# Editing a nanobody against VRR-DNA nuclease

An isoleucine near the end of the target chain marks this site on VRR-DNA nuclease, offering a greasy patch on a helix that also carries glutamates. Nothing here is measured: the structures and every verdict on binding come from computation.

The target, possibly a single domain of the protein: MKIPSWLPAYGDQKFRGPCPPEGAEQITFFNQLRAKYPDSYGVIAIHPRNEGKRTHQQTARQKAEGMTKGASDIIIPGSPAFCCELKRQDHTKSQWQEGQIDYLEYARKQGAFVCVAFGWEAAWEALQEWISITKN

The starting nanobody: DVQLVESGGGLVQPGGSLRLSCAASESISSFYSMAWYRQGPGEQRELVAVITRKDWTMYADSVKGRFTISRDNAKNMVYLLMSNLRPEDTAVYYCNRNKKGPWGQGTQVTVSS

Structure prediction before any mutation:
């Protein structure tokens, strides 16, 4: 994957090989988040759902109800907010989907902590950096 | 304890520029983030700018577009480049990590005509 120069990236960009799919990495991240921060970040973190087949009518309704195409995989409210796009550990096995870069760029302009992370452990490192700068 | 030594302050006229430096006694590459704070006369210390290990930055609204935070891991230094200075930027400036631990003596910046 090509990474915009303005976007912080976490993980080993030189890693190549077998690695979990993005969905498995996401499950592991949220399990760890809820276990470690059960009364804080684990309660307020969300994954916006954009997956699945939809009719044009269903897509239009979801968009009208507030669904945003390309919203980041991991969003945590805060000062600043945390917005992390989660990709496979071997980033050559992942792709940018429509709207993902644009979402991160718009969120960054609004002051969010934005990143791309190659695997759940990379997302966890980004989380620790974000925690170090958020208000207690 | 990490020691942080601020320098580069001084007296400048409005519209002037200064570059503040922060020397750390330990490697800054091991810190998740570094920040500049300031405290004006009779005021509480406020956050000015933040930089993370991956160069994510944040600025207080009052300094956005005028100040630039940066770091040099090889020299173990954090910098604050201040441009178009205003009298309200007059304060003692401090660098710190993670809003915790001991504060240094700071460096005085005075902006007056």
């Amino acid at each position: 994957m090509k990474i915009p120069s303005w976007l912080p990236a976490y993980g080993d960009q030189k890693f190549r090989g077998p690695c979990p799919p993005e969905g498995a990495e996401q499950i592991t991240f949220f399990n760890q988040l809820r276990a470690k921060y059960p009364d804080s970040y684990g309660v307020i973190a969300i994954h916006p759902r954009n997956e699945g087949k939809r009719t044009h009518q269903q897509t239009a309704r979801q968009k009208a109800e507030g669904m945003t195409k390309g919203a980041s995989d991991i969003i945590i409210p805060g000062s600043p907010a945390f917005c992390c796009e989660l990709k496979r550990q071997d980033h050559t096995k992942s792709q940018w989907q429509e709207g993902q870069i644009d979402y991160l760029e718009y969120a960054r302009k609004q002051g969010a902590f934005v990143c791309v992370a190659f695997g759940w452990e990379a997302a966890w490192e980004a989380l620790q950096e974000w925690i170090s700068i958020t208000k207690n | 304890d990490v020691q942080l030594v601020e320098s580069g302050g001084g007296l400048v006229q409005p519209g002037g520029s200064l570059r503040l430096s922060c020397a750390a006694s330990e490697s800054i590459s091991s810190f998740y983030s570094m920040a500049w704070y300031r405290q004006g006369p009779g005021e509480q210390r406020e956050l000015v700018a933040v930089i993370t290990r991956k160069d994510w930055t944040m600025y207080a609204d009052s300094v956005k577009g005028r100040f630039t935070i940066s770091r040099d891991n090889a020299k173990n230094m954090v910098y604050l480049l201040m441009s178009n200075l205003r009298p309200e930027d007059t304060a003692v400036y401090y660098c710190n990590r993670n809003k915790k631990g001991p504060w240094g003596q700071g460096t005085q910046v005075t902006v007056s005509s």

Numbering runs sequentially along each chain, with no antibody scheme. Each variant is made from, and compared with, the working design, meaning the best so far.

## R53Q

Q: The binder's R53, in CDR2, forms salt bridges with target E125 and E129. Can glutamine stand in?

A: Predicted affinity decreases, and the edit is dropped. The model cannot place the variant reliably, perhaps because this design leans on the charge attraction that glutamine lacks.

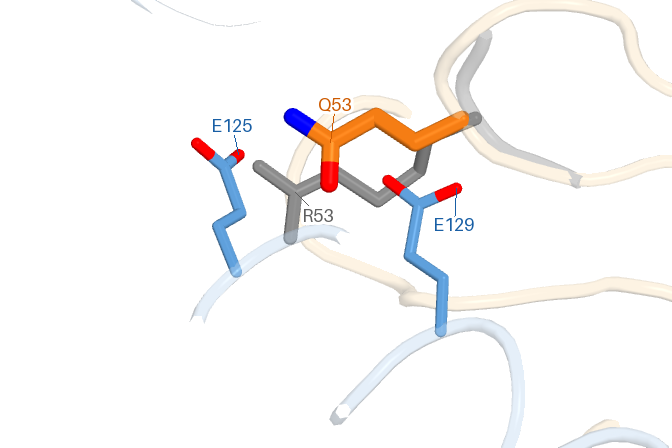
R53Q beside target E125 and E129, with the old side chain gray, the new one orange and target residues blue. Dashes in these pictures mark polar contacts in a single prediction; the text goes by what most predictions agree on, which may be fewer bonds.

## W56D

Q: W56, in CDR2, lies against target P80, A112, F113 and I133 and hydrogen-bonds to the A112 backbone. What does aspartate do here?

A: It decreases predicted affinity, so W56 stays. No dependable binding pose emerges. A short, charged side chain probably sits poorly on this largely nonpolar surface.

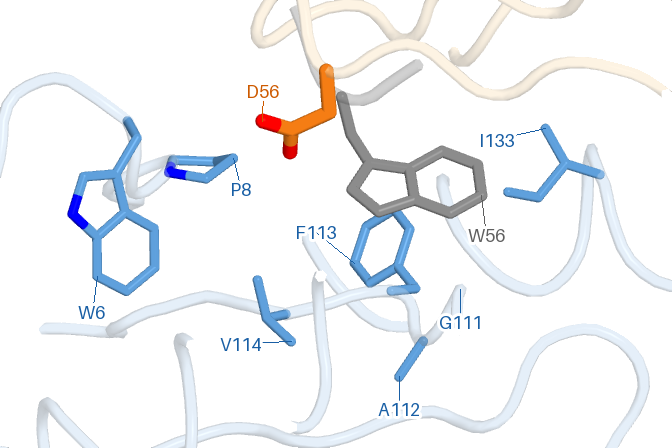
W56D laid onto the earlier pose, near target A112, F113 and I133.

## Y32W and T52D

Q: Y32, in CDR1, touches target Q128, E129 and S132, while T52, in CDR2, hydrogen-bonds to E129 and touches I133. How do tryptophan and aspartate fare?

A: The pair is set aside, as predicted affinity decreases. The pose becomes uncertain. Aspartate could repel target E129, though the bulkier tryptophan may also be responsible.

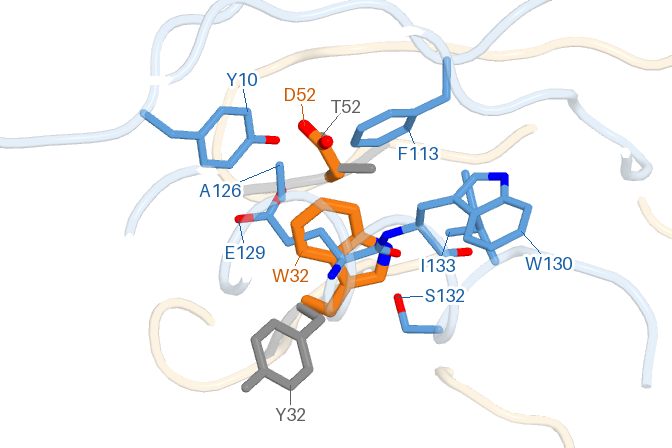
Y32W and T52D laid onto the earlier pose, near target E129, S132 and I133.

## R53N and K100Y

Q: R53 pairs with the target's glutamates, whereas K100, in CDR3, has no lasting contact. What if they become asparagine and tyrosine?

A: Predicted affinity decreases, and neither edit is kept. The variant finds no convincing fit. Losing the salt bridges is a plausible cause, but tyrosine's part cannot be separated out.

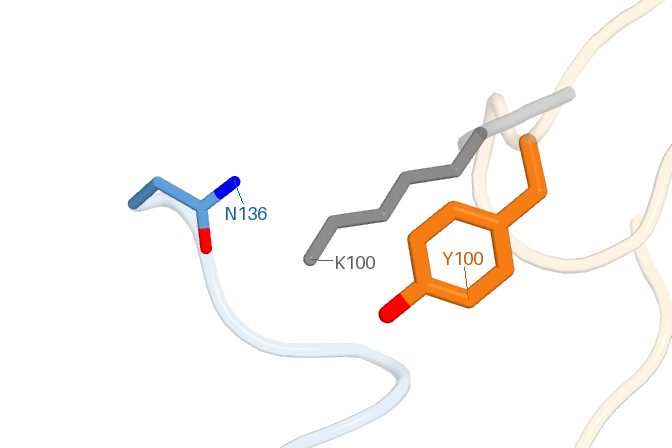
K100Y laid onto the earlier pose, near target N136.

## N98D and K99I

Q: In CDR3, N98 rests against target S132 and K99 only grazes K135. What follows from aspartate and isoleucine?

A: Predicted affinity is essentially unchanged, so the starting sequence stands. D98 still meets target S132, while I99 touches S132 and I133 and forms a backbone-to-backbone hydrogen bond with S132. Any benefit may be offset by the more negative charge near an acidic helix.

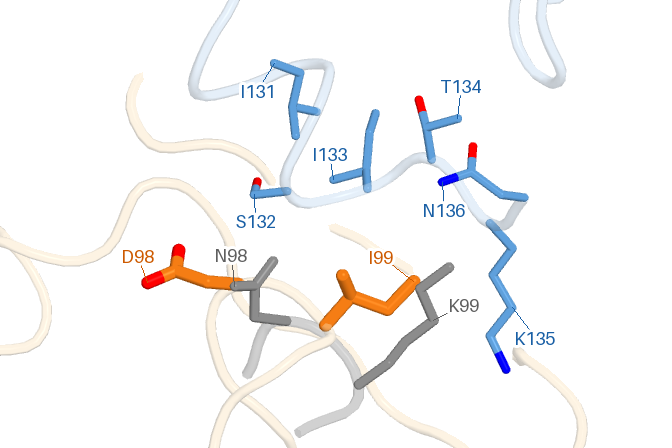
N98D and K99I beside target S132, I133 and K135.

## N98T

Q: What about threonine alone in place of N98, which touches target S132?

A: Predicted affinity increases, and this becomes the working design. T98 keeps the contact with target S132 and also reaches I133. Threonine's methyl group likely suits the isoleucine while its hydroxyl remains compatible with the serine.

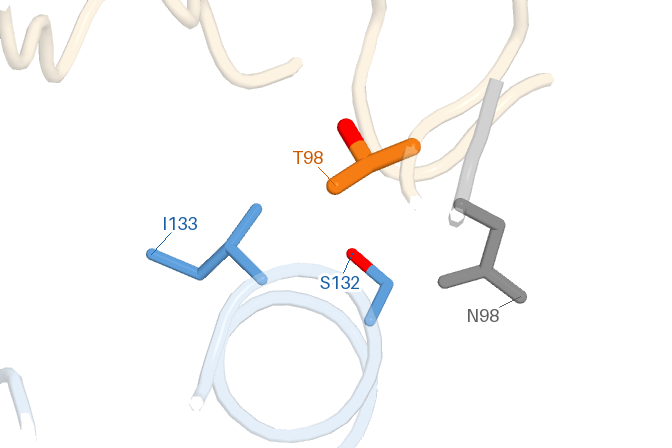
N98T beside target S132 and I133.

## S33V and K99I

Q: S33, in CDR1, hydrogen-bonds to target S132. K99 now touches target T134 and hydrogen-bonds to the backbone of I131 and T134. How do valine and isoleucine compare?

A: Predicted affinity decreases sharply, and both are discarded. No trustworthy pose remains. Neither new side chain can hydrogen-bond, which may matter at this helix end. K99I was tolerated alongside N98D, casting suspicion on valine, but the background differs.

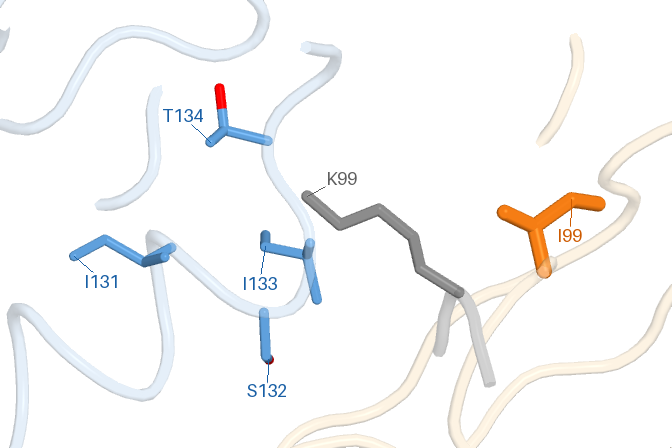
K99I laid onto the earlier pose, near target I131, S132, I133 and T134.

## R53Q with T98 in place

Q: R53 still forms salt bridges with target E125 and E129. How does glutamine do now that the binder carries T98?

A: Again predicted affinity decreases, and arginine stays. The placement is unreliable, suggesting that T98 does not make up for the lost charge pairing.

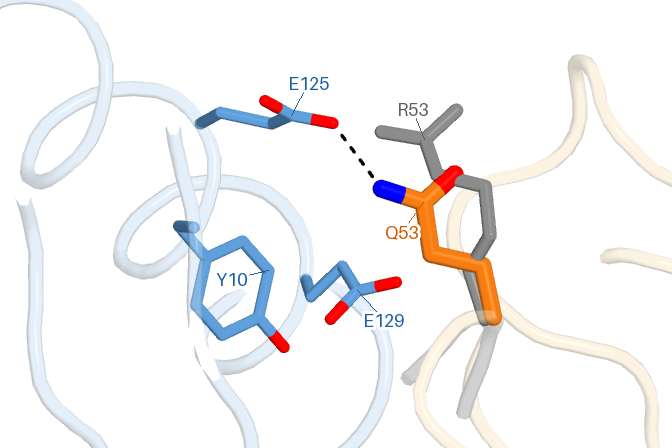
R53Q beside target Y10, E125 and E129.

## Y32R and S33R

Q: Y32 touches target Q128, E129 and S132, and S33 hydrogen-bonds to S132. What happens with arginine at both?

A: Predicted affinity holds about level, and the pair is not adopted. R32 forms a salt bridge with target E125 and touches Q128 and E129. R33 hydrogen-bonds to the target's S132 backbone and lies against S132 and I133. The binder's T98 loses those same two partners, so gains and losses may cancel.

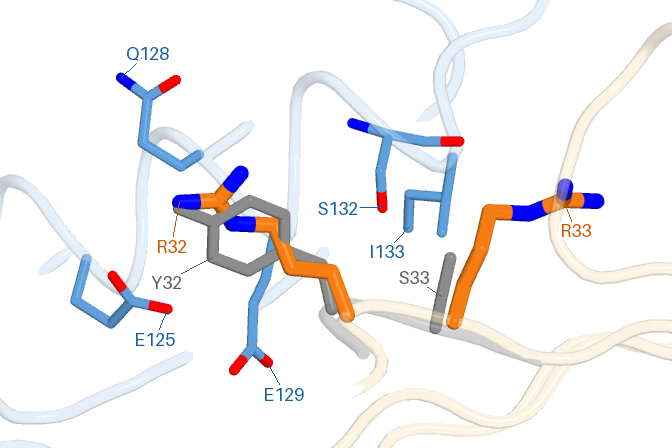
Y32R and S33R beside target E125, Q128, E129, S132 and I133.

## R53F and K54R

Q: R53 pairs with target E125 and E129, and its CDR2 neighbor K54 rests against target P8 and Y10. Can they be phenylalanine and arginine?

A: A large decrease in predicted affinity rules out the pair. The model settles on no firm pose. Phenylalanine offers the glutamates neither charge nor a hydrogen bond, although arginine at 54 could also fit poorly.

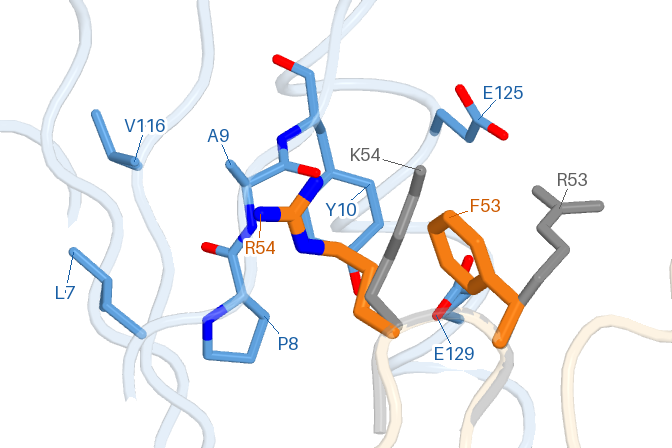
R53F and K54R laid onto the earlier pose, near target P8, Y10, E125 and E129.

## W56Q

Q: W56 covers target P80, A112, F113 and I133 and bonds to the A112 backbone. What does glutamine make of this spot?

A: Predicted affinity increases, and Q56 joins the working design. It touches target P8 and F113 and hydrogen-bonds to the backbone of V114. The binder's T52 gains contact with target F113 and E129, its S33 switches hydrogen-bond partner from S132 to E129, and its Y32 leaves Q128 and E129. Longer than aspartate and uncharged, glutamine probably reaches the target's strand while letting the loops resettle.

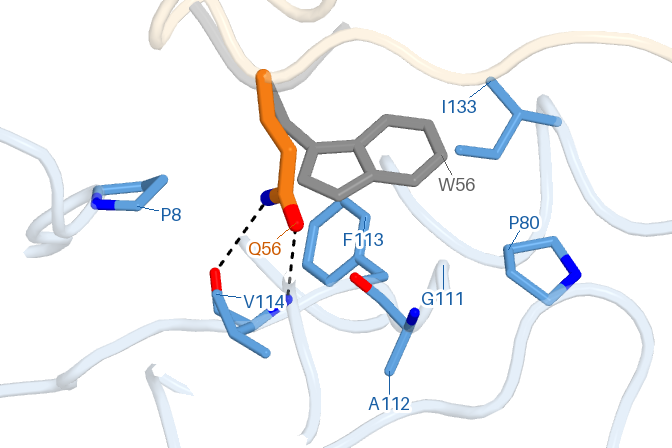
W56Q beside target P8, F113 and V114.

## R53N

Q: R53 now lies along target E125 and E129, forming salt bridges with both and bonding to E129 through its own backbone. Will asparagine serve?

A: Predicted affinity decreases steeply, so R53 remains. The complex is no longer modelled with confidence. Asparagine is neutral and probably too short to span the glutamates.

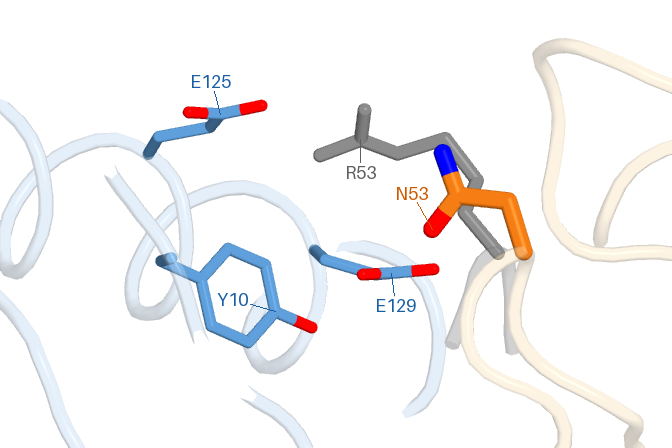
R53N laid onto the earlier pose, near target Y10, E125 and E129.

## R53I

Q: And if isoleucine replaces R53 against target E125 and E129?

A: This edit decreases predicted affinity and is left behind. I53 still touches target E129 and keeps the backbone hydrogen bond to it. The salt bridges and all contact with E125 are gone, which likely accounts for the cost.

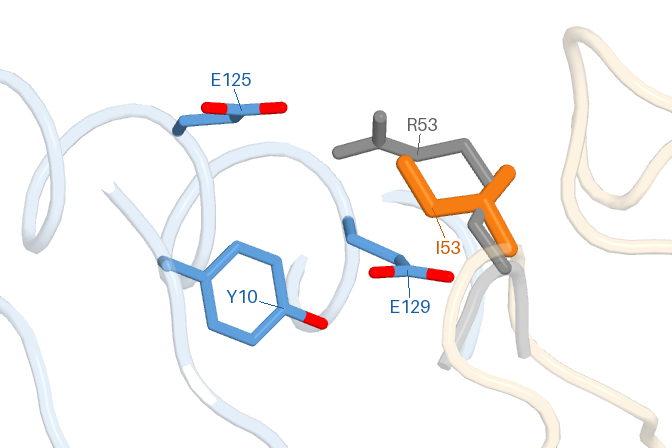
R53I beside target Y10, E125 and E129.

## R53Q and M58L

Q: R53 engages both target glutamates, and M58, in CDR2, touches target P80, F113 and I133. What do glutamine and leucine do together?

A: Together they increase predicted affinity, and both carry forward. Q53 hydrogen-bonds to target E125, keeps the backbone bond to E129 and touches Y10 and E129. L58 sits against target F113. Glutamine seems long enough to replace charge pairing with hydrogen bonding here. Its earlier losses came with W56 and M58 present, so context appears to matter, and neither edit can take sole credit.

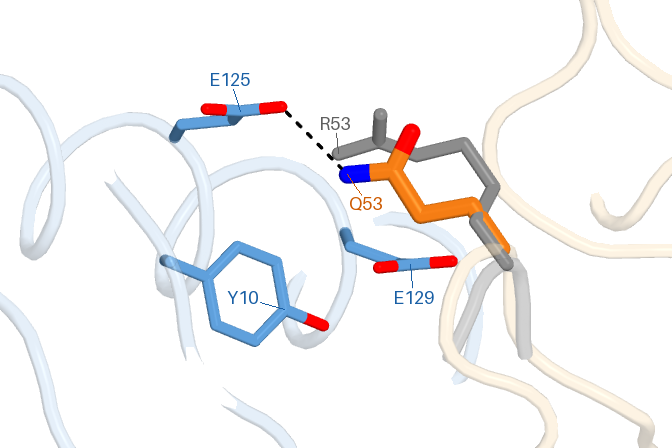
R53Q beside target Y10, E125 and E129.

## S33G and V50P

Q: S33 hydrogen-bonds to target E129, and V50, in CDR2, touches target I133. What comes of glycine and proline?

A: Predicted affinity decreases greatly, and the working design is kept. No credible pose is found. Glycine removes a hydroxyl and loosens the backbone, while proline may distort the strand leading into CDR2. Either could be the cause.

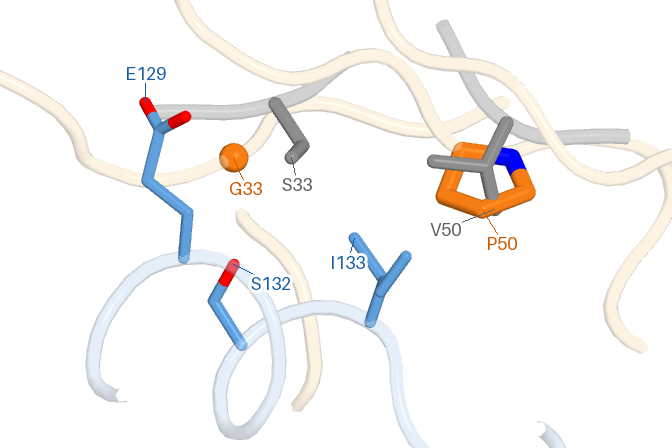
S33G and V50P beside target E129, S132 and I133.

## K54N

Q: K54 lies against target P8 and Y10 and hydrogen-bonds to the backbone of A9. Does asparagine suit this loop?

A: The result is a large decrease in predicted affinity, so lysine stays. The binder's position becomes doubtful. Asparagine probably lacks the reach to lie along the target's rings and still meet the backbone.

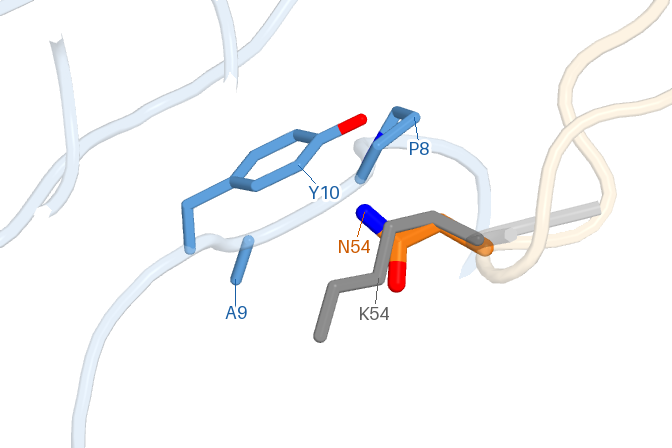
K54N laid onto the earlier pose, near target P8, A9 and Y10.

## Y32M and V50A

Q: Y32 at this stage touches target E129, and V50 touches target I133. How do methionine and alanine fare?

A: Predicted affinity increases, and both enter the working design. M32 has no lasting target contact, while A50 still meets I133. The binder's S33 and framework L47 now touch that isoleucine too, and framework Y37 hydrogen-bonds to its backbone. Hydrogen bonds from binder S33 to target E129 and from binder T98 to target S132 are lost. Alanine may make room for I133 to settle deeper, though neither edit is tested alone.

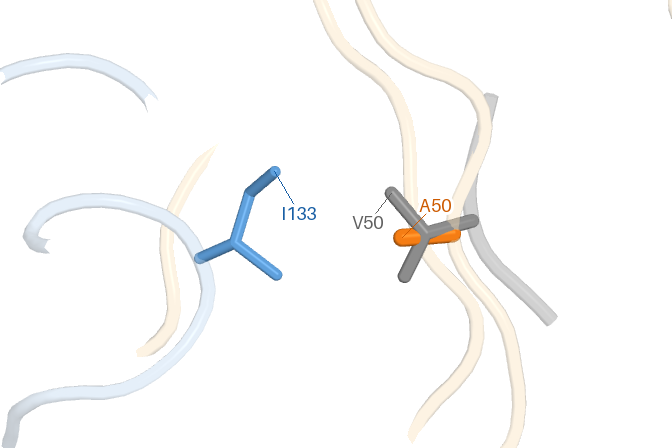
V50A beside target I133.

## K99E

Q: K99 touches target T134, K135 and N136 and shares a backbone-to-backbone hydrogen bond with S132. What does reversing its charge do?

A: With glutamate, predicted affinity decreases, and K99 is retained. E99 only brushes target S132. The binder's K100 loses target N136, and its S33 trades contact with I133 for a hydrogen bond to E129. An acid may be unwelcome near the negatively charged end of the target chain, despite nearby K135.

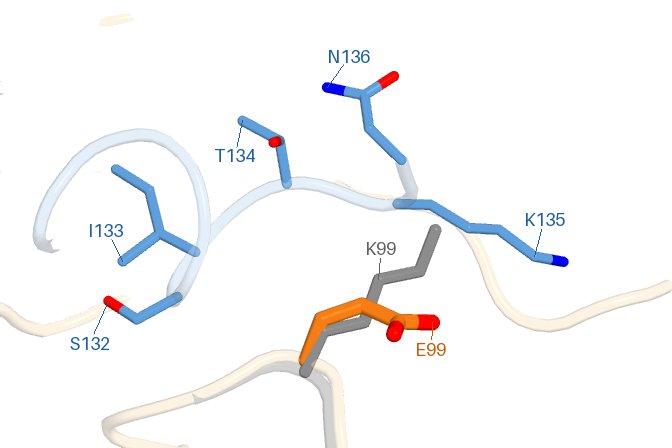
K99E beside target S132, T134, K135 and N136.

## The final design

The best design carries Y32M, V50A, R53Q, W56Q, M58L and N98T. Its predicted affinity is far higher than the start's, and its interface is modelled with confidence.

Its sequence: DVQLVESGGGLVQPGGSLRLSCAASESISSFMSMAWYRQGPGEQRELVAAITQKDQTLYADSVKGRFTISRDNAKNMVYLLMSNLRPEDTAVYYCNRTKKGPWGQGTQVTVSS

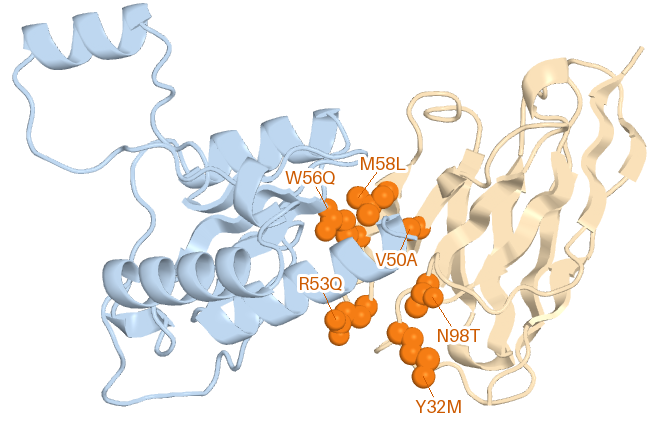
The final complex, with the target pale blue, the binder pale orange and side chains that differ from the start as orange spheres.

## What this target wants

The predictions favor a snug pocket around target I133, formed by binder S33, Y37, L47 and a small residue at 50. Binder position 32 needs no steady contact of its own.

CDR2 carries much of the remaining interface. Position 53 favors a long hydrogen-bond donor facing target E125 and E129: arginine, or glutamine in the company of Q56 and L58. Position 54 favors lysine along target P8, A9 and Y10. At 56, neutral glutamine reaches the target's V114 backbone, while binder T52 and L58 add nonpolar contact with target F113.

In CDR3, the predictions favor threonine at 98 against target S132, and lysine at 99 along the target's tail.

They disfavor acids at binder positions 56 and 99, asparagine at 53 or 54, and isoleucine at 53. Aspartate at 52, phenylalanine at 53, proline at 50 and valine or glycine at 33 also warrant caution, although each is seen only alongside another edit.